How does a protein grip a surface made largely of β-strands, where aromatic and aliphatic side chains lie among acids and bases? Covering the greasy groups releases water, but covering the charged ones can cost more than it gains. That is the problem posed by this site on the ribosome-associated translation inhibitor RaiA from Sinomicrobium, and the binder here is a nanobody.

Target sequence: MKTDVHFVKLNTSKRIEDLTVKKIDTLTKKFDWVIKADVFFKQDPSSDGKGKICEIHLSVPGPEIFASSDKTSFEASLAETLDSIRKQLNKRKQQLNPR

Starting nanobody: EVQLVESGGGLVQPGGSLRLSCAASGRTDSLRAVAWFRQAPGQEREFVAGIRILKGSPLYADSVRGRFTNSRDNSKNTLYLQMNSLRAEDTAVYYCAAVREYSSDTFKSPDGWDYWGQGTLVTVSS

Residues are numbered sequentially along each chain, without an antibody numbering scheme. All structures and shifts in binding are computed, and none has been checked by experiment. Each design is compared with the parent sequence, the best one up to that point, and changes are always to the nanobody.

Problem: What does glutamate in place of Phe107 do in CDR3?

Solution: It is predicted to destabilize the complex greatly. Phe107 rests against target Phe66, while the glutamate design finds no reliable binding position. A charge is probably a poor partner for that ring.

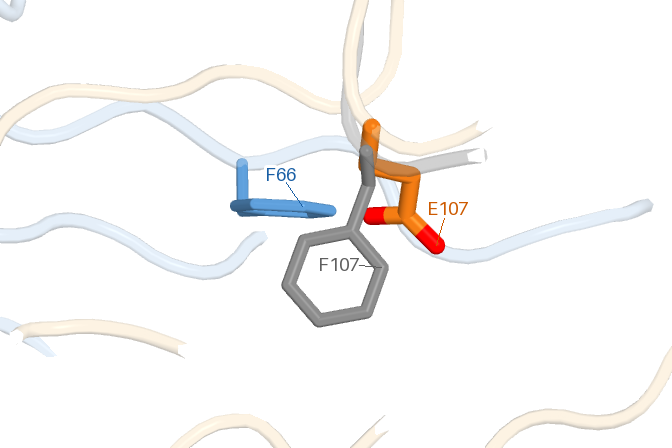
Glutamate in place of Phe107 near target Phe66, with the old side chain gray, the new one orange and target residues blue. In every panel, a dashed line is a polar contact in that particular model; the discussion ignores those that don't recur across predictions.

Problem: How does tyrosine in place of Glu101, also in CDR3, fare?

Solution: The modelled interface deteriorates. Tyrosine still touches target Ser69 and Asp70, but gives up the salt bridge to Lys71 and the hydrogen bond to Asp70's backbone. These apparently outweigh any repulsion between Glu101 and target Glu80.

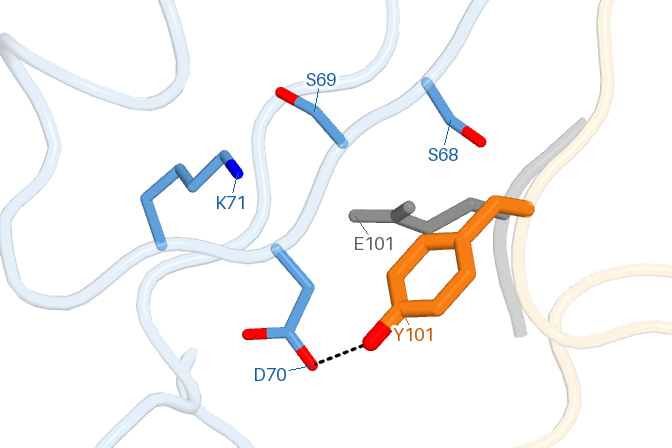
Tyrosine in place of Glu101, beside target Ser69, Asp70 and Lys71.

Problem: What about methionine in place of Ser104 in CDR3?

Solution: The modelled interface deteriorates sharply, leaving no dependable arrangement. Serine hydrogen-bonds to the backbone of target Phe66 and to Gln88. Methionine lacks the hydroxyl and may be too long to fit.

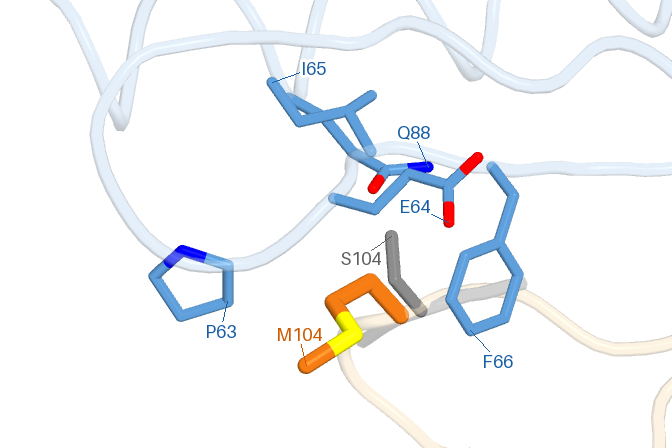
Methionine in place of Ser104, with target Ile65, Phe66 and Gln88.

Problem: Can CDR2 take lysine in place of Arg52?

Solution: This is predicted to destabilize the complex. Lysine keeps the salt bridge to target Glu64 and the packing against His57 and Phe66, but loses the hydrogen bond to His57. Binder Leu59 also leaves Phe66. Arginine's flat, branched tip seems to offer more than charge.

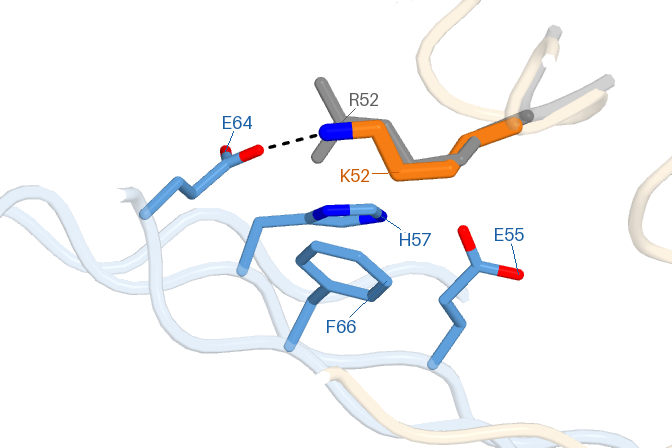
Lysine in place of Arg52, among target His57, Glu64 and Phe66.

Problem: What follows from phenylalanine in place of Tyr102 in CDR3?

Solution: The modelled interface improves, and this becomes the parent sequence. The ring still lies against target Glu55, Phe66 and Ser68, the backbone bond to Ser68 survives, and binder Ser104 now touches target Ile65. Tyrosine's hydrogen bond to Glu55 disappears, so it may not have repaid the cost of taking the hydroxyl out of water.

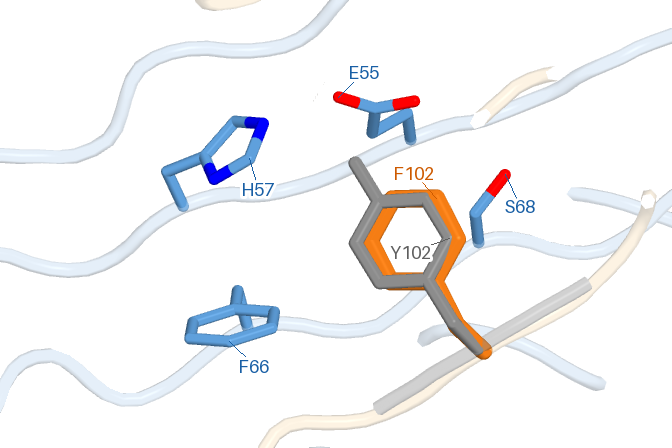
Phenylalanine in place of Tyr102, with target Glu55, Phe66 and Ser68.

Problem: And histidine in place of Phe102?

Solution: A large destabilization is predicted. Histidine adds hydrogen bonding to target Ser68 but no longer packs against it. The smaller, polar ring probably suits this spot beside target Phe66 poorly.

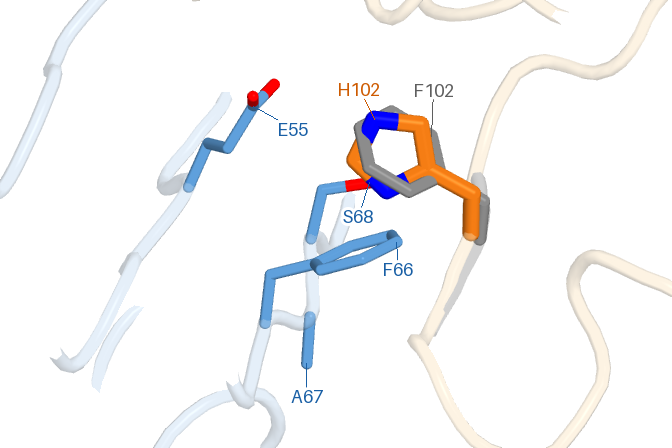
Histidine in place of Phe102, near target Glu55, Phe66 and Ser68.

Problem: What happens with threonine in place of Ser104?

Solution: The modelled interface deteriorates severely. Hydrogen bonds to target Phe66 and Gln88 persist, but contact with Ile65 goes, and binder Asp105 trades packing on target Gln88 for a salt bridge to Lys91. The extra methyl may crowd the loop.

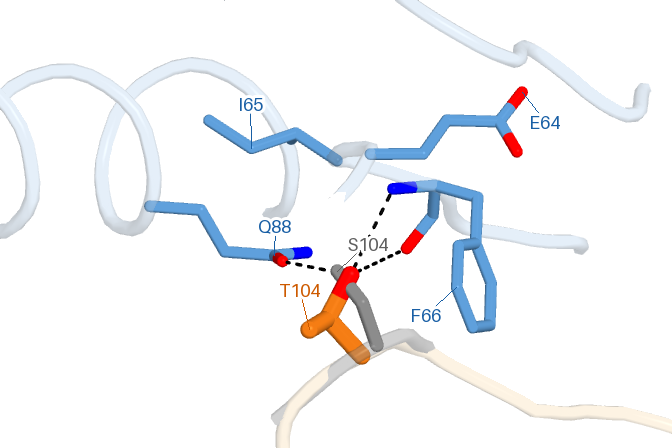
Threonine in place of Ser104, by target Ile65, Phe66 and Gln88.

Problem: How does leucine in place of Phe107 compare?

Solution: It is predicted to destabilize the complex strongly. Leucine still reaches target Phe66, though binder Ser104 loses target Ile65. Greasiness alone seems insufficient, and the flat ring may matter.

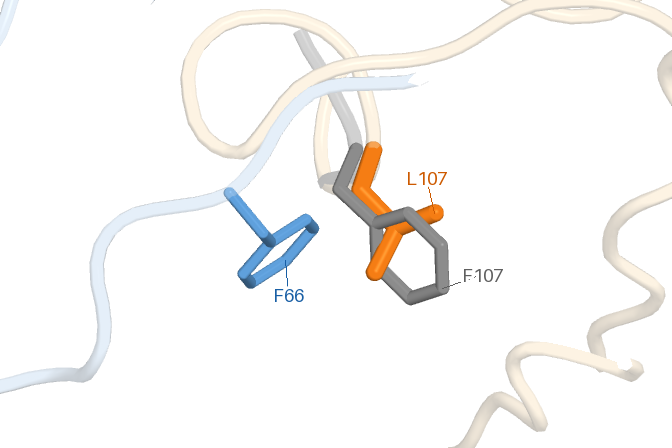
Leucine in place of Phe107, next to target Phe66.

Problem: What does arginine in place of Leu54 do in CDR2?

Solution: The modelled interface deteriorates drastically, and no convincing pose emerges. Leucine lies on target Val8, Phe40, Lys42 and Glu55. A long, charged side chain probably cannot settle on this partly greasy patch.

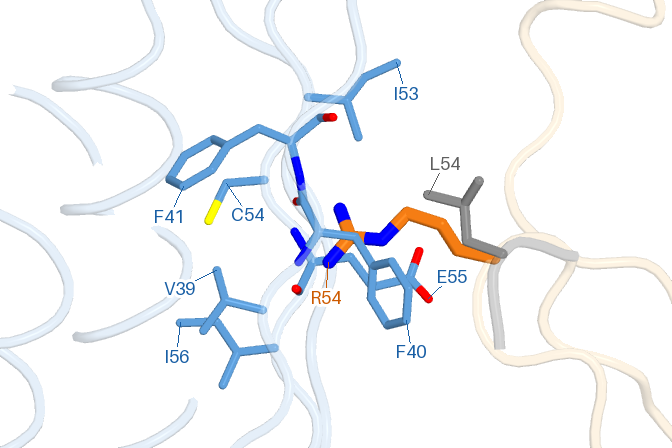
Arginine in place of Leu54, laid onto the parent's pose near target Phe40, Ile53 and Glu55.

Problem: What comes of glycine in place of Ser103 in CDR3?

Solution: The complex is predicted to be greatly destabilized, with its geometry left uncertain. Serine touches target Ala67. Glycine has no side chain to do so, and may also loosen the loop.

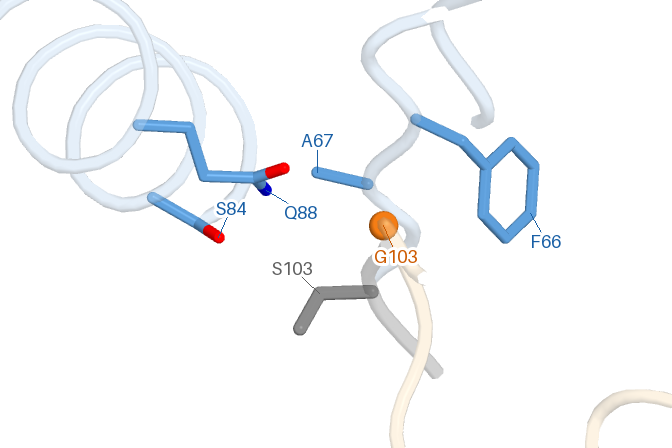
Glycine in place of Ser103, with target Ala67, Ser84 and Gln88.

Problem: What if asparagine in place of Ser30, in CDR1, accompanies tyrosine in place of Phe107?

Solution: The modelled interface deteriorates steeply. Asn30 packs against target Asp44, which serine only grazed, and Tyr107 stays on Phe66. However, binder Arg100 and Glu101 lose their salt bridges to target Asp70 and Lys71. Neither change can be blamed alone.

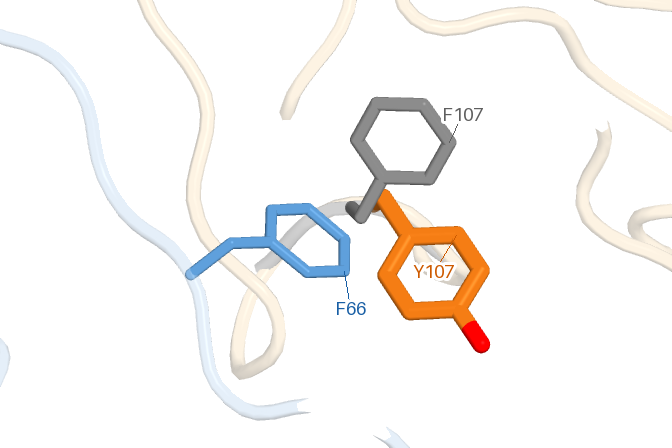
Tyrosine in place of Phe107, beside target Phe66.

Problem: How about proline in place of Arg27, in CDR1, with tyrosine in place of Phe102?

Solution: Together they are predicted to destabilize the complex greatly. Proline loses arginine's faint contact with target Ser46 and Ser47, while tyrosine regains its hydrogen bond to Glu55. Tyrosine already trailed phenylalanine, but proline's share is unknown.

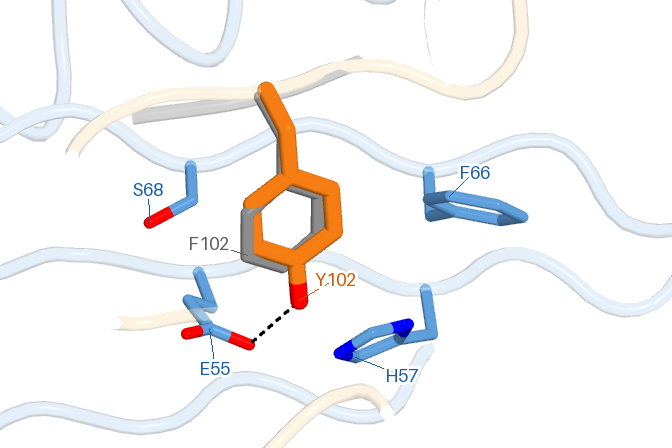
Tyrosine in place of Phe102, with target Glu55, Phe66 and Ser68.

Problem: What is the effect of valine in place of Arg32 in CDR1?

Solution: The modelled interface deteriorates. Valine avoids the like charge of target Lys42 but no longer reaches Ile53. Binder Asp29 and Ser30 gain hydrogen bonds, yet the salt bridges of binder Arg100 and Glu101 vanish. A long, basic side chain may help hold the loops in position.

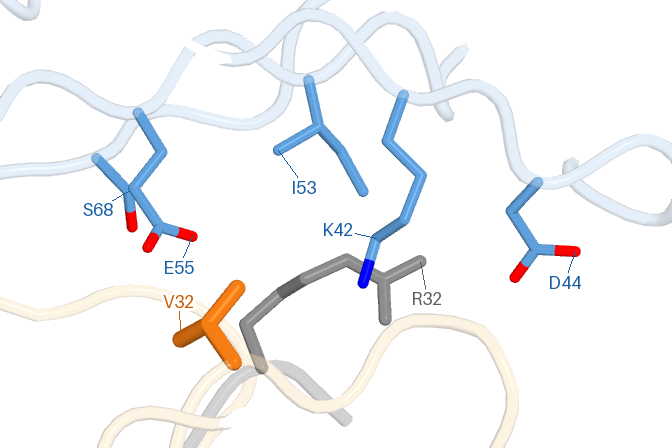
Valine in place of Arg32, near target Lys42, Asp44 and Ile53.

Problem: Where does leucine in place of Phe102 lead?

Solution: Predicted stability is about the same, so phenylalanine stays. Leucine keeps the packing on target Glu55 and Phe66 and the backbone bond to Ser68, although binder Arg100 and Glu101 lose contacts around target Asp70. Nonpolar character seems more important here than aromaticity.

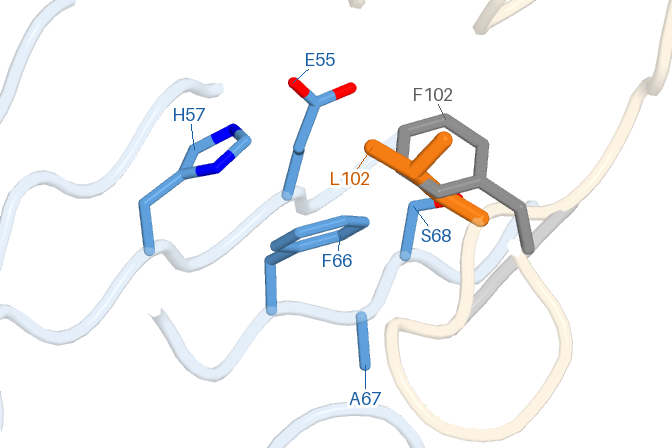
Leucine in place of Phe102, among target Glu55, Phe66 and Ser68.

Problem: What about isoleucine in place of Leu54?

Solution: This is predicted to stabilize the complex and joins the parent sequence. Isoleucine stays on target Phe40, Lys42 and Glu55 but leaves Val8, and binder Lys55 loses its salt bridge to target Asp38. The contacts do not explain the gain.

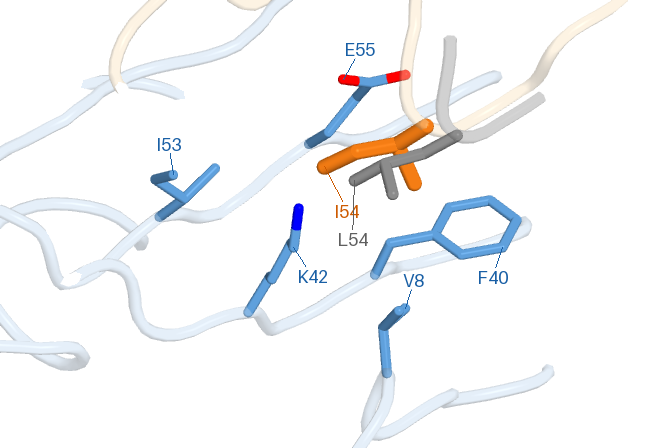
Isoleucine in place of Leu54, with target Val8, Phe40, Lys42 and Glu55.

Problem: How does tryptophan in place of Leu59, in CDR2, combine with lysine in place of Glu101?

Solution: The modelled interface deteriorates badly. Tryptophan, like leucine, touches target Phe66. Lysine pairs with target Glu80 but abandons Ser69, Asp70 and Lys71. That loss is a plausible cause, though tryptophan's bulk could contribute.

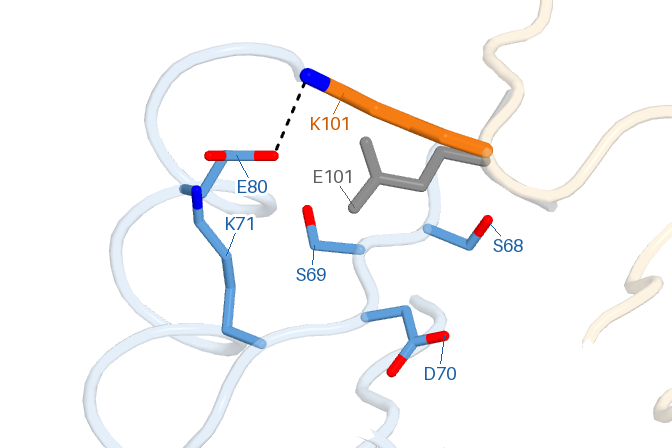
Lysine in place of Glu101, near target Asp70, Lys71 and Glu80.

Problem: What does glutamate in place of Ser103 bring?

Solution: The modelled interface is essentially unchanged, and serine is kept. Glutamate preserves contact with target Ala67 and adds a hydrogen bond to helical Ser84. Having a side chain here may matter more than its identity.

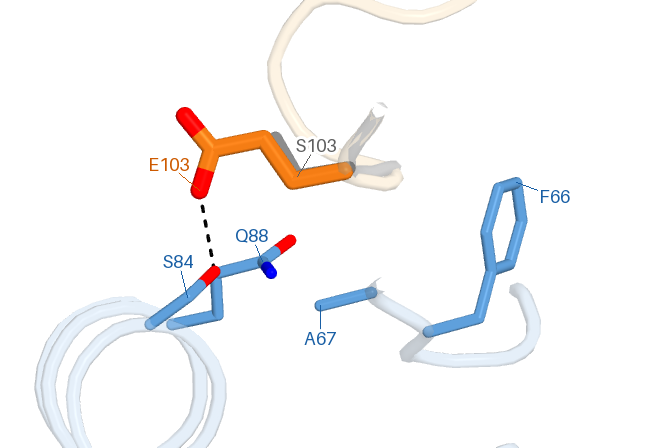
Glutamate in place of Ser103, by target Ala67 and Ser84.

Problem: What results from tyrosine in place of Ser30 together with lysine in place of Arg32?

Solution: The pair is predicted to stabilize the complex, and both are carried forward. Where serine hardly met the target, tyrosine hydrogen-bonds to Ser47 and rests on Asp48. Lysine keeps the parent's contact with target Ile53 and salt bridge to Asp44, adds a bridge to Asp70, and escapes the close approach to Lys42. Binder Arg100 also gains packing on target Lys50 and Asp70. The credit cannot be divided between the changes.

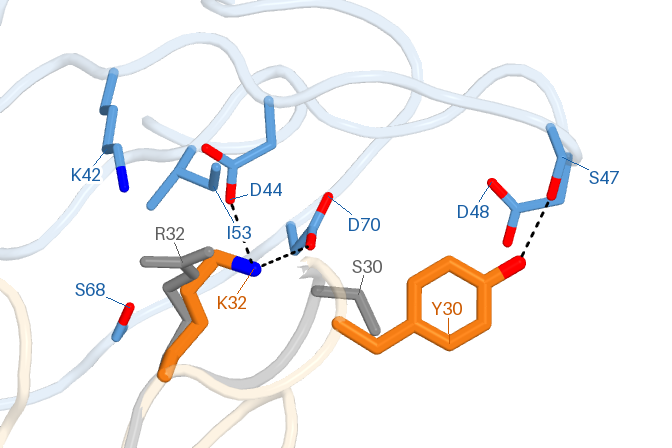
Tyrosine in place of Ser30 and lysine in place of Arg32, with target Asp44, Ser47, Asp48, Ile53 and Asp70.

The best design overall carries Tyr30, Lys32, Ile54 and Phe102. Its interface is modelled with confidence, and it is predicted to form a far more stable complex than the starting nanobody.

Final sequence: EVQLVESGGGLVQPGGSLRLSCAASGRTDYLKAVAWFRQAPGQEREFVAGIRIIKGSPLYADSVRGRFTNSRDNSKNTLYLQMNSLRAEDTAVYYCAAVREFSSDTFKSPDGWDYWGQGTLVTVSS

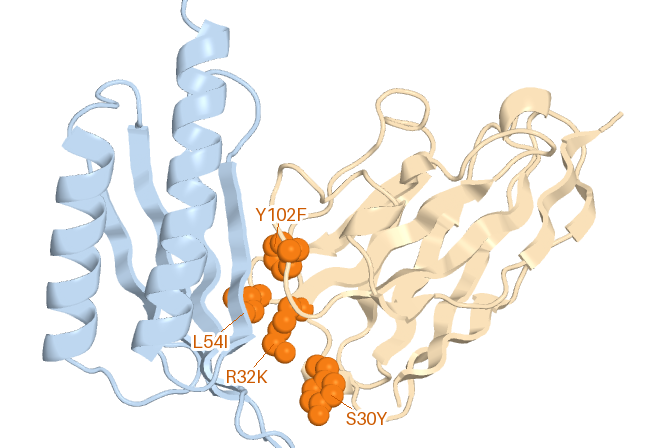
The final complex, with the target pale blue, the binder pale orange and side chains that differ from the start as orange spheres.

The predictions favor a binder that surrounds target Phe66 with a nonpolar residue at 102, phenylalanine at 107 and arginine at 52, while CDR3 hydrogen-bonds to the strand's backbone. Position 104 does best as a small serine, and 103 needs a side chain against target Ala67. Over target Phe40, they favor an aliphatic residue at 54, isoleucine ahead of leucine. Among the charged residues, they favor glutamate at 101 facing target Lys71, and Tyr30 together with Lys32 against the acidic patch around target Asp44, Asp48 and Asp70.

They disfavor charge at 54 or 107, polar rings at 102, extra bulk at 104, glycine at 103 and valine at 32. An added hydrogen bond or salt bridge does not by itself improve the modelled interface.